User: The target is a cold shock domain-containing protein from Cryomorphaceae.

Target sequence: MSADKELRKGKVKFYIDEKLFGFLNDLETDREIYIPVAGLIDEIRKNDIVSYREVDGTNGPEAIDVKITKL

Starting nanobody, numbered sequentially: QVQLQESGGGLVQPGGSLRLSCAASGDVSTIEYVGWYRQSPGKQRELVATITDRGTTRHVYSVKGRFTISRENAKNAWYLQMNSLKPEDTGVYYCHAIEDDGTQSWGQGTQVTVSS

Predicted starting complex, target first:
């Protein structure tokens, strides 16, 4: 269940409003994680620091519960 | 701003293969992402596959296992290998790049037609 996934921190690599997706880099592992619009709680832009949870999506790993946060 | 040129489209029978190429000119060191999109008649342009500057790839479910996005070792060309082509794959295929300052570039497209 998505509520059971570990809360992580990342830095937004990019987010393209008109295409409704972006990527972030996890601050601990440096993995690149896909951000679908459905995963957003807050509006985000390049270089925002976010909290998120990683889940297995249809097209691969993706971020949910994406929210602007502090380091 | 980079300039993109697609090639490799054509007419192919169902089950056939094509390899699309996207060549970039200009300074490619700032490209963070390249994506392949396609536009079928009467439909909106849709994402097919992406690759980041670090090599992370993502394919939409409808092409997973059949299409593979990749980047040449020289790093100024990208490919879309398309296997097991279906009539539903017919459309104009566009290469899209995003640079680190947010600049977006599109190629002019290459036609792929899958028909018996």

Expert: All structures and outcomes here are model predictions, not laboratory measurements.

User: What do the binder replacements D53E, R54Y and Q104L do?

Expert: In CDR2, D53 and R54 form salt bridges with target K13 and D30, respectively. In CDR3, Q104 hydrogen-bonds to target E18. The variant ranks far worse and has no reliable placement. Losing R54's charge pairing may matter, but the replacements are not separated.

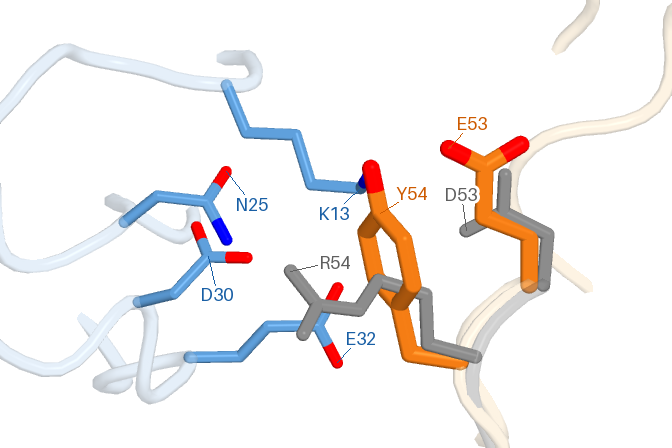
R54Y and D53E overlaid on the earlier pose near target K13, D30 and E32, with old side chains gray, new ones orange and target residues blue. Throughout, dashed lines are the polar contacts of just the one model drawn; the text goes by what most predictions agree on, which may be fewer bonds.

User: What about D100F?

Expert: D100, in CDR3, only grazes target K46. The ranking is about the same, so the starting design stays. Phenylalanine is just as peripheral, although binder E32 gains a salt bridge to target K13 and contact with F14.

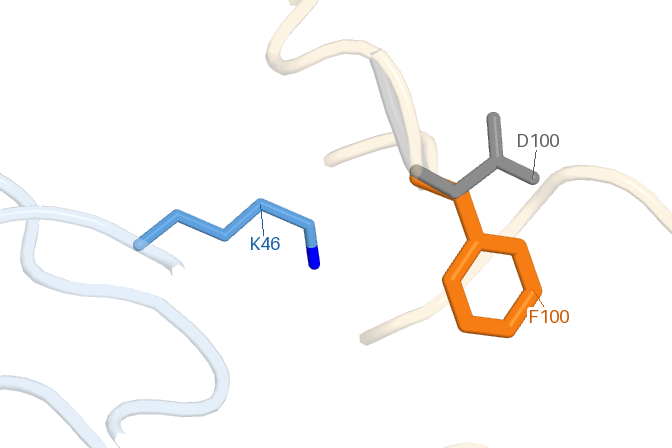
D100F beside target K46.

User: And D53N with Q104E?

Expert: D53 pairs with target K13 while lying near the target's acidic E32, and Q104 bonds to target E18. This pair ranks worse. N53 keeps only a hydrogen bond to K13, and E104 loses steady contact, perhaps repelled by E18. Either could be responsible.

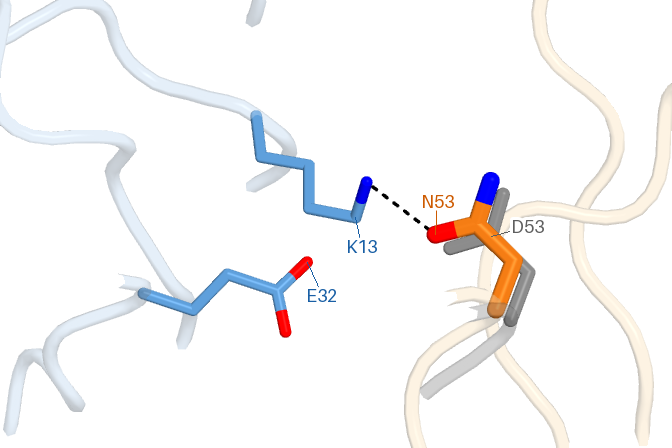
D53N with target K13 and E32.

User: How do Y33Q and R54N fare?

Expert: Y33, in CDR1, rests against target F14, while R54 holds target D30 through both side chain and backbone. The result ranks far worse, with no dependable pose. Both rounds replacing R54 end this way, suggesting that its salt bridge matters, though neither isolates it.

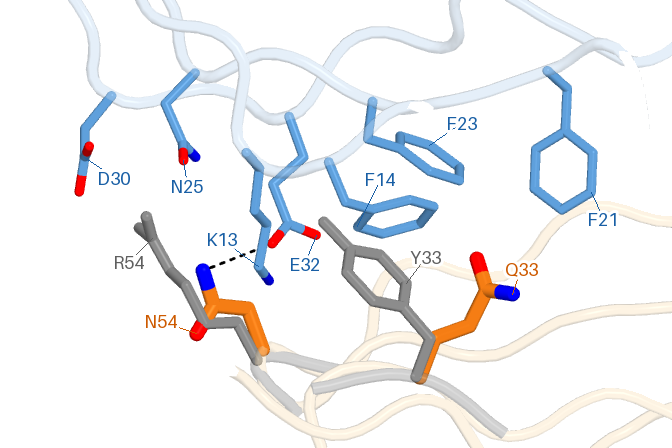
R54N and Y33Q near target F14, D30 and E32.

User: What happens with R58Y and G102E?

Expert: R58, in CDR2, lies against target Y34 and N59, bonds to the P61 backbone and forms a salt bridge with E62. G102, in CDR3, has no lasting contact. Together they rank better, giving a new best design so far. Y58 keeps the packing and hydrogen-bonds to N59 and E62, while E102 reaches target K46. A ring suiting Y34 and an acid near lysine could both help.

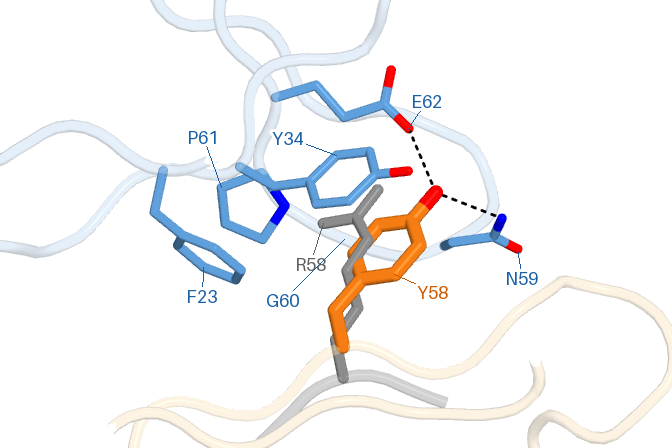
R58Y among target Y34, N59, P61 and E62.

User: From there, what about Y33Q with Y58R?

Expert: Y33 now touches target F14, I16 and F21, and Y58 sits against target Y34 and N59. This ranks far worse, and the binder cannot be placed with confidence. Arginine is compatible with the starting pose, so suspicion falls on polar glutamine facing a hydrophobic patch, although it is not tested alone.

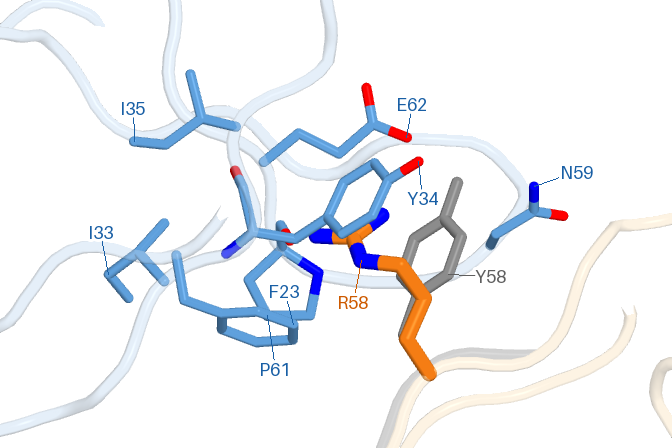
Y58R overlaid on the earlier pose near target Y34, N59 and E62.

User: And Y58E alone?

Expert: Y58 hydrogen-bonds to target N59 and E62, besides contacting Y34. Glutamate ranks far worse. It touches target F23 and Y34 but loses both bonds, and its negative charge probably sits poorly near E62.

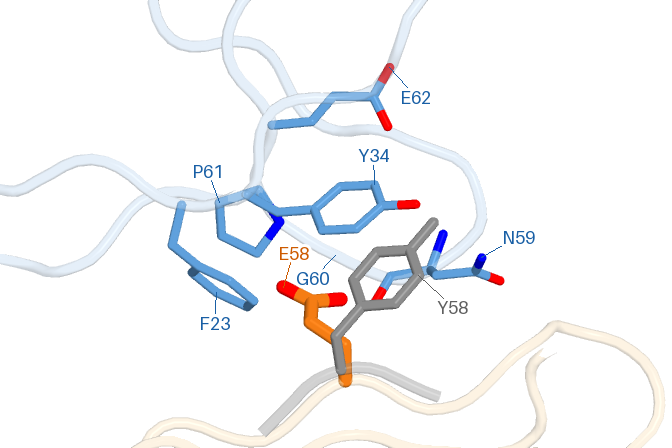
Y58E with target F23, Y34, N59 and E62.

User: What do T50F and Y58G do?

Expert: T50, in CDR2, meets target F21, and Y58 covers target Y34 and N59. The combination ranks worse. F50 shifts to target F23, G58 scarcely reaches N59, and framework residues Y37 and L47 lose target K19 and F21. Removing one ring and adding another may unsettle the fit.

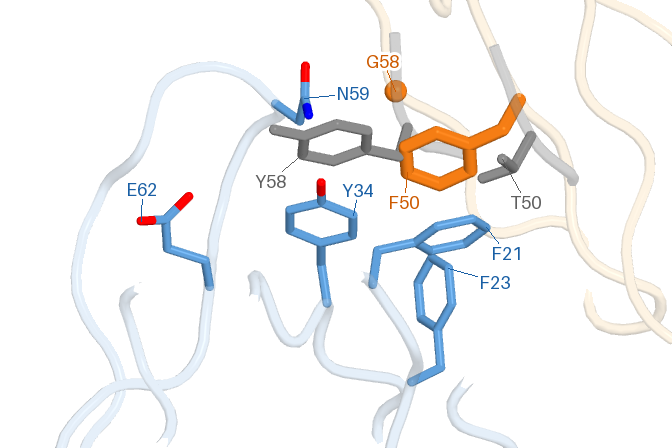
Y58G and T50F near target F21, F23, Y34 and N59.

User: How about E102D?

Expert: E102 leans against target K46. Shortening it makes the design rank worse. Aspartate keeps the charge but hardly meets the lysine, so reach appears to matter.

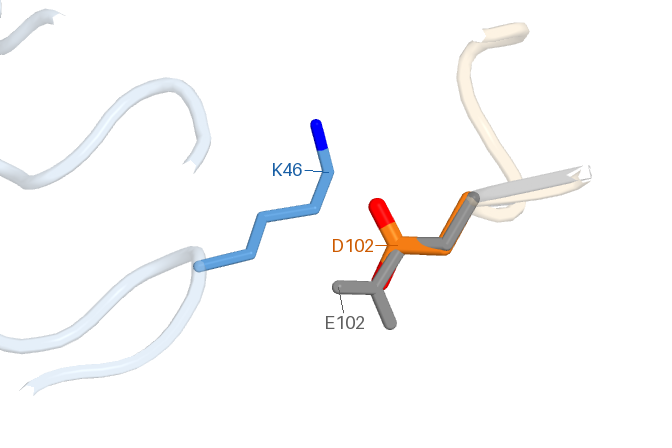
E102D beside target K46.

User: And D53K?

Expert: D53 sits between its partner, target K13, and the like-charged target E32. The charge reversal ranks worse. K53 finds no stable partner, and binder E32 loses its salt bridge to target K46. Pairing with K13 seems to outweigh the nearby acid.

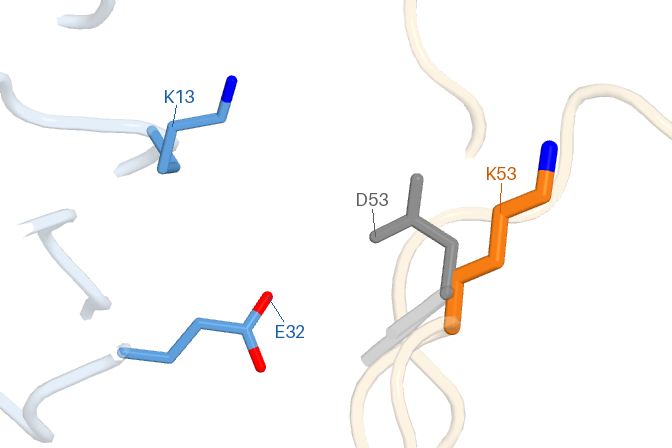
D53K with target K13 and E32.

User: What comes of I98T with E102D?

Expert: I98, in CDR3, contacts target I16, and E102 contacts target K46. These replacements rank far worse. T98 loses I16, D102 only brushes K46, and hydrogen bonds to target E62 and E18 disappear. The drop exceeds that of E102D alone, suggesting that a small polar residue at 98 adds to the cost.

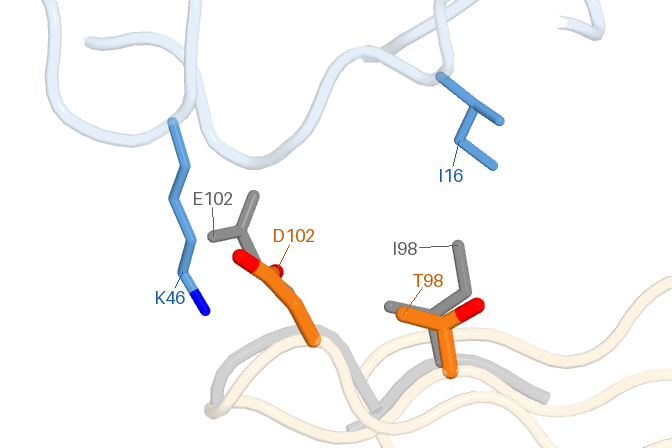
E102D and I98T with target K46 and I16.

User: And I98L?

Expert: In the best design so far, I98 touches just target I16. Leucine ranks far better and is carried forward. It contacts both target F14 and I16, probably because branching farther from the backbone fits this hydrophobic patch more closely.

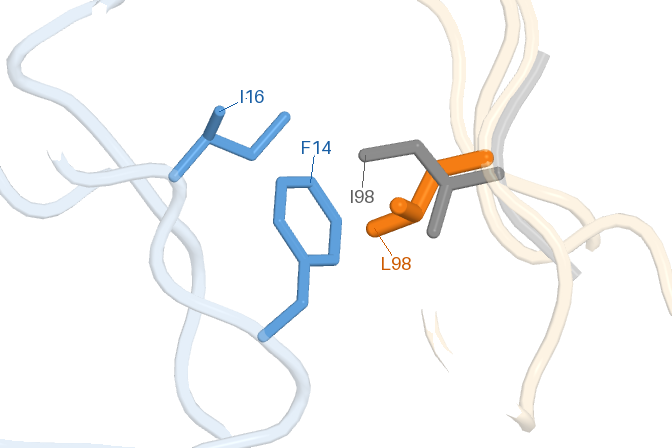
I98L against target F14 and I16.

User: What does Y58L do?

Expert: Y58 lies against target Y34, N59 and E62, hydrogen-bonding to the last two. The ranking barely moves, and tyrosine stays. Leucine keeps contact with Y34 and N59 without either bond, suggesting that packing matters more here.

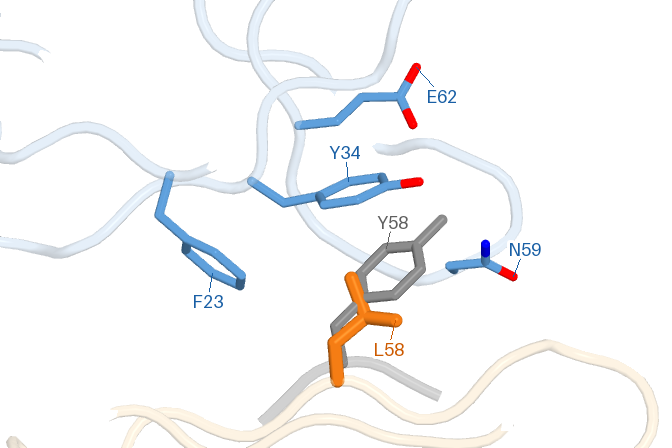
Y58L near target Y34, N59 and E62.

User: What about Y33A, Y58L and D100F together?

Expert: Y33 spans target F14, I16 and F21, Y58 meets target Y34, N59 and E62, and D100 skims target K46. The trio ranks better and becomes the best design so far. A33 touches only F14, L58 retains Y34 and N59, and F100 remains marginal. Binder E32 gains contact with target F14 and a salt bridge to K13, as it does with D100F alone. Y58L and D100F each change the ranking little on earlier designs, so alanine may be making useful room, but the three could also act jointly.

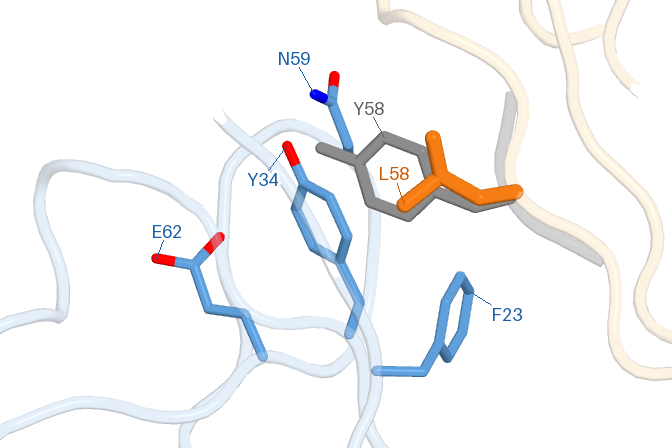
Y58L with target F23, Y34, N59 and E62.

User: How do T52V, T56D and L98I fare?

Expert: In CDR2, T52 and T56 both touch target F23 and hydrogen-bond to target E32, while L98 covers target F14 and I16. This variant ranks far worse and yields no trustworthy pose. Valine lacks the hydroxyl, aspartate would likely repel target E32, and isoleucine undoes an earlier gain. Their separate shares are unknown.

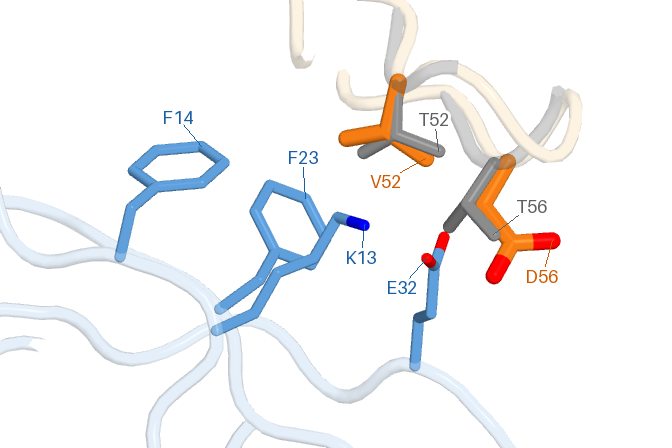
T52V and T56D overlaid on the earlier pose near target K13, F23 and E32.

User: And T50F with H96W?

Expert: T50 contacts target F21 and F23, and H96, in CDR3, lightly touches target I16. The larger pair ranks worse. F50 adds target F14 and W96 lies against target I16 and K19, but binder L47 and T52 lose target F21 and F23. The rings may crowd out their neighbours.

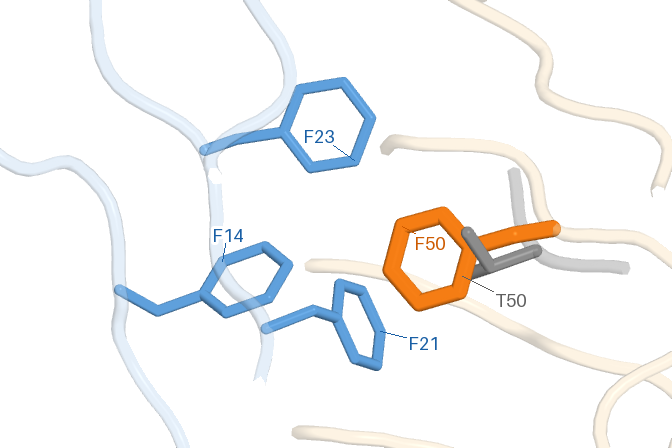
T50F among target F14, F21 and F23.

User: Which design is best overall?

Expert: The one from round 14, which carries Y33A, R58L, I98L, D100F and G102E. It ranks far better than the start and has a confidently predicted interface.

Its sequence: QVQLQESGGGLVQPGGSLRLSCAASGDVSTIEAVGWYRQSPGKQRELVATITDRGTTLHVYSVKGRFTISRENAKNAWYLQMNSLKPEDTGVYYCHALEFDETQSWGQGTQVTVSS

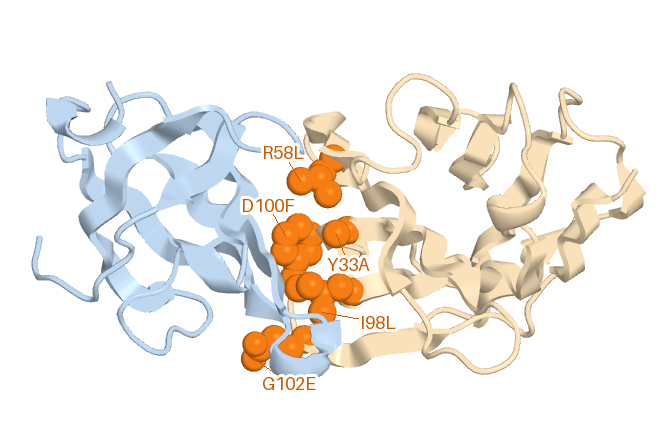
The final complex, with the target pale blue, the binder pale orange and side chains differing from the start as orange spheres.

User: What does this target want from a binder?

Expert: The predictions favor moderately sized side chains over the target's hydrophobic F14, I16, F21 and F23. Leucine at binder position 98 is the clearest gain, with alanine at 33, leucine at 47 and threonine at 50 completing the cover. At 58, tyrosine or leucine suits target Y34 and N59.

Around that patch, they favor matched charges and hydrogen bonds: binder E32 and D53 for target K13, binder E32 and the long E102 for target K46, and binder R54 for target D30. Binder T52 and T56 offer hydroxyls to target E32, and binder Q104 bonds to target E18, though the evidence for these and R54 comes from combined replacements.

They disfavor glutamate at 58, lysine at 53 and aspartate at 102. With less certainty, they also argue against glutamine at 33, threonine at 98 and bulky rings at 50 and 96.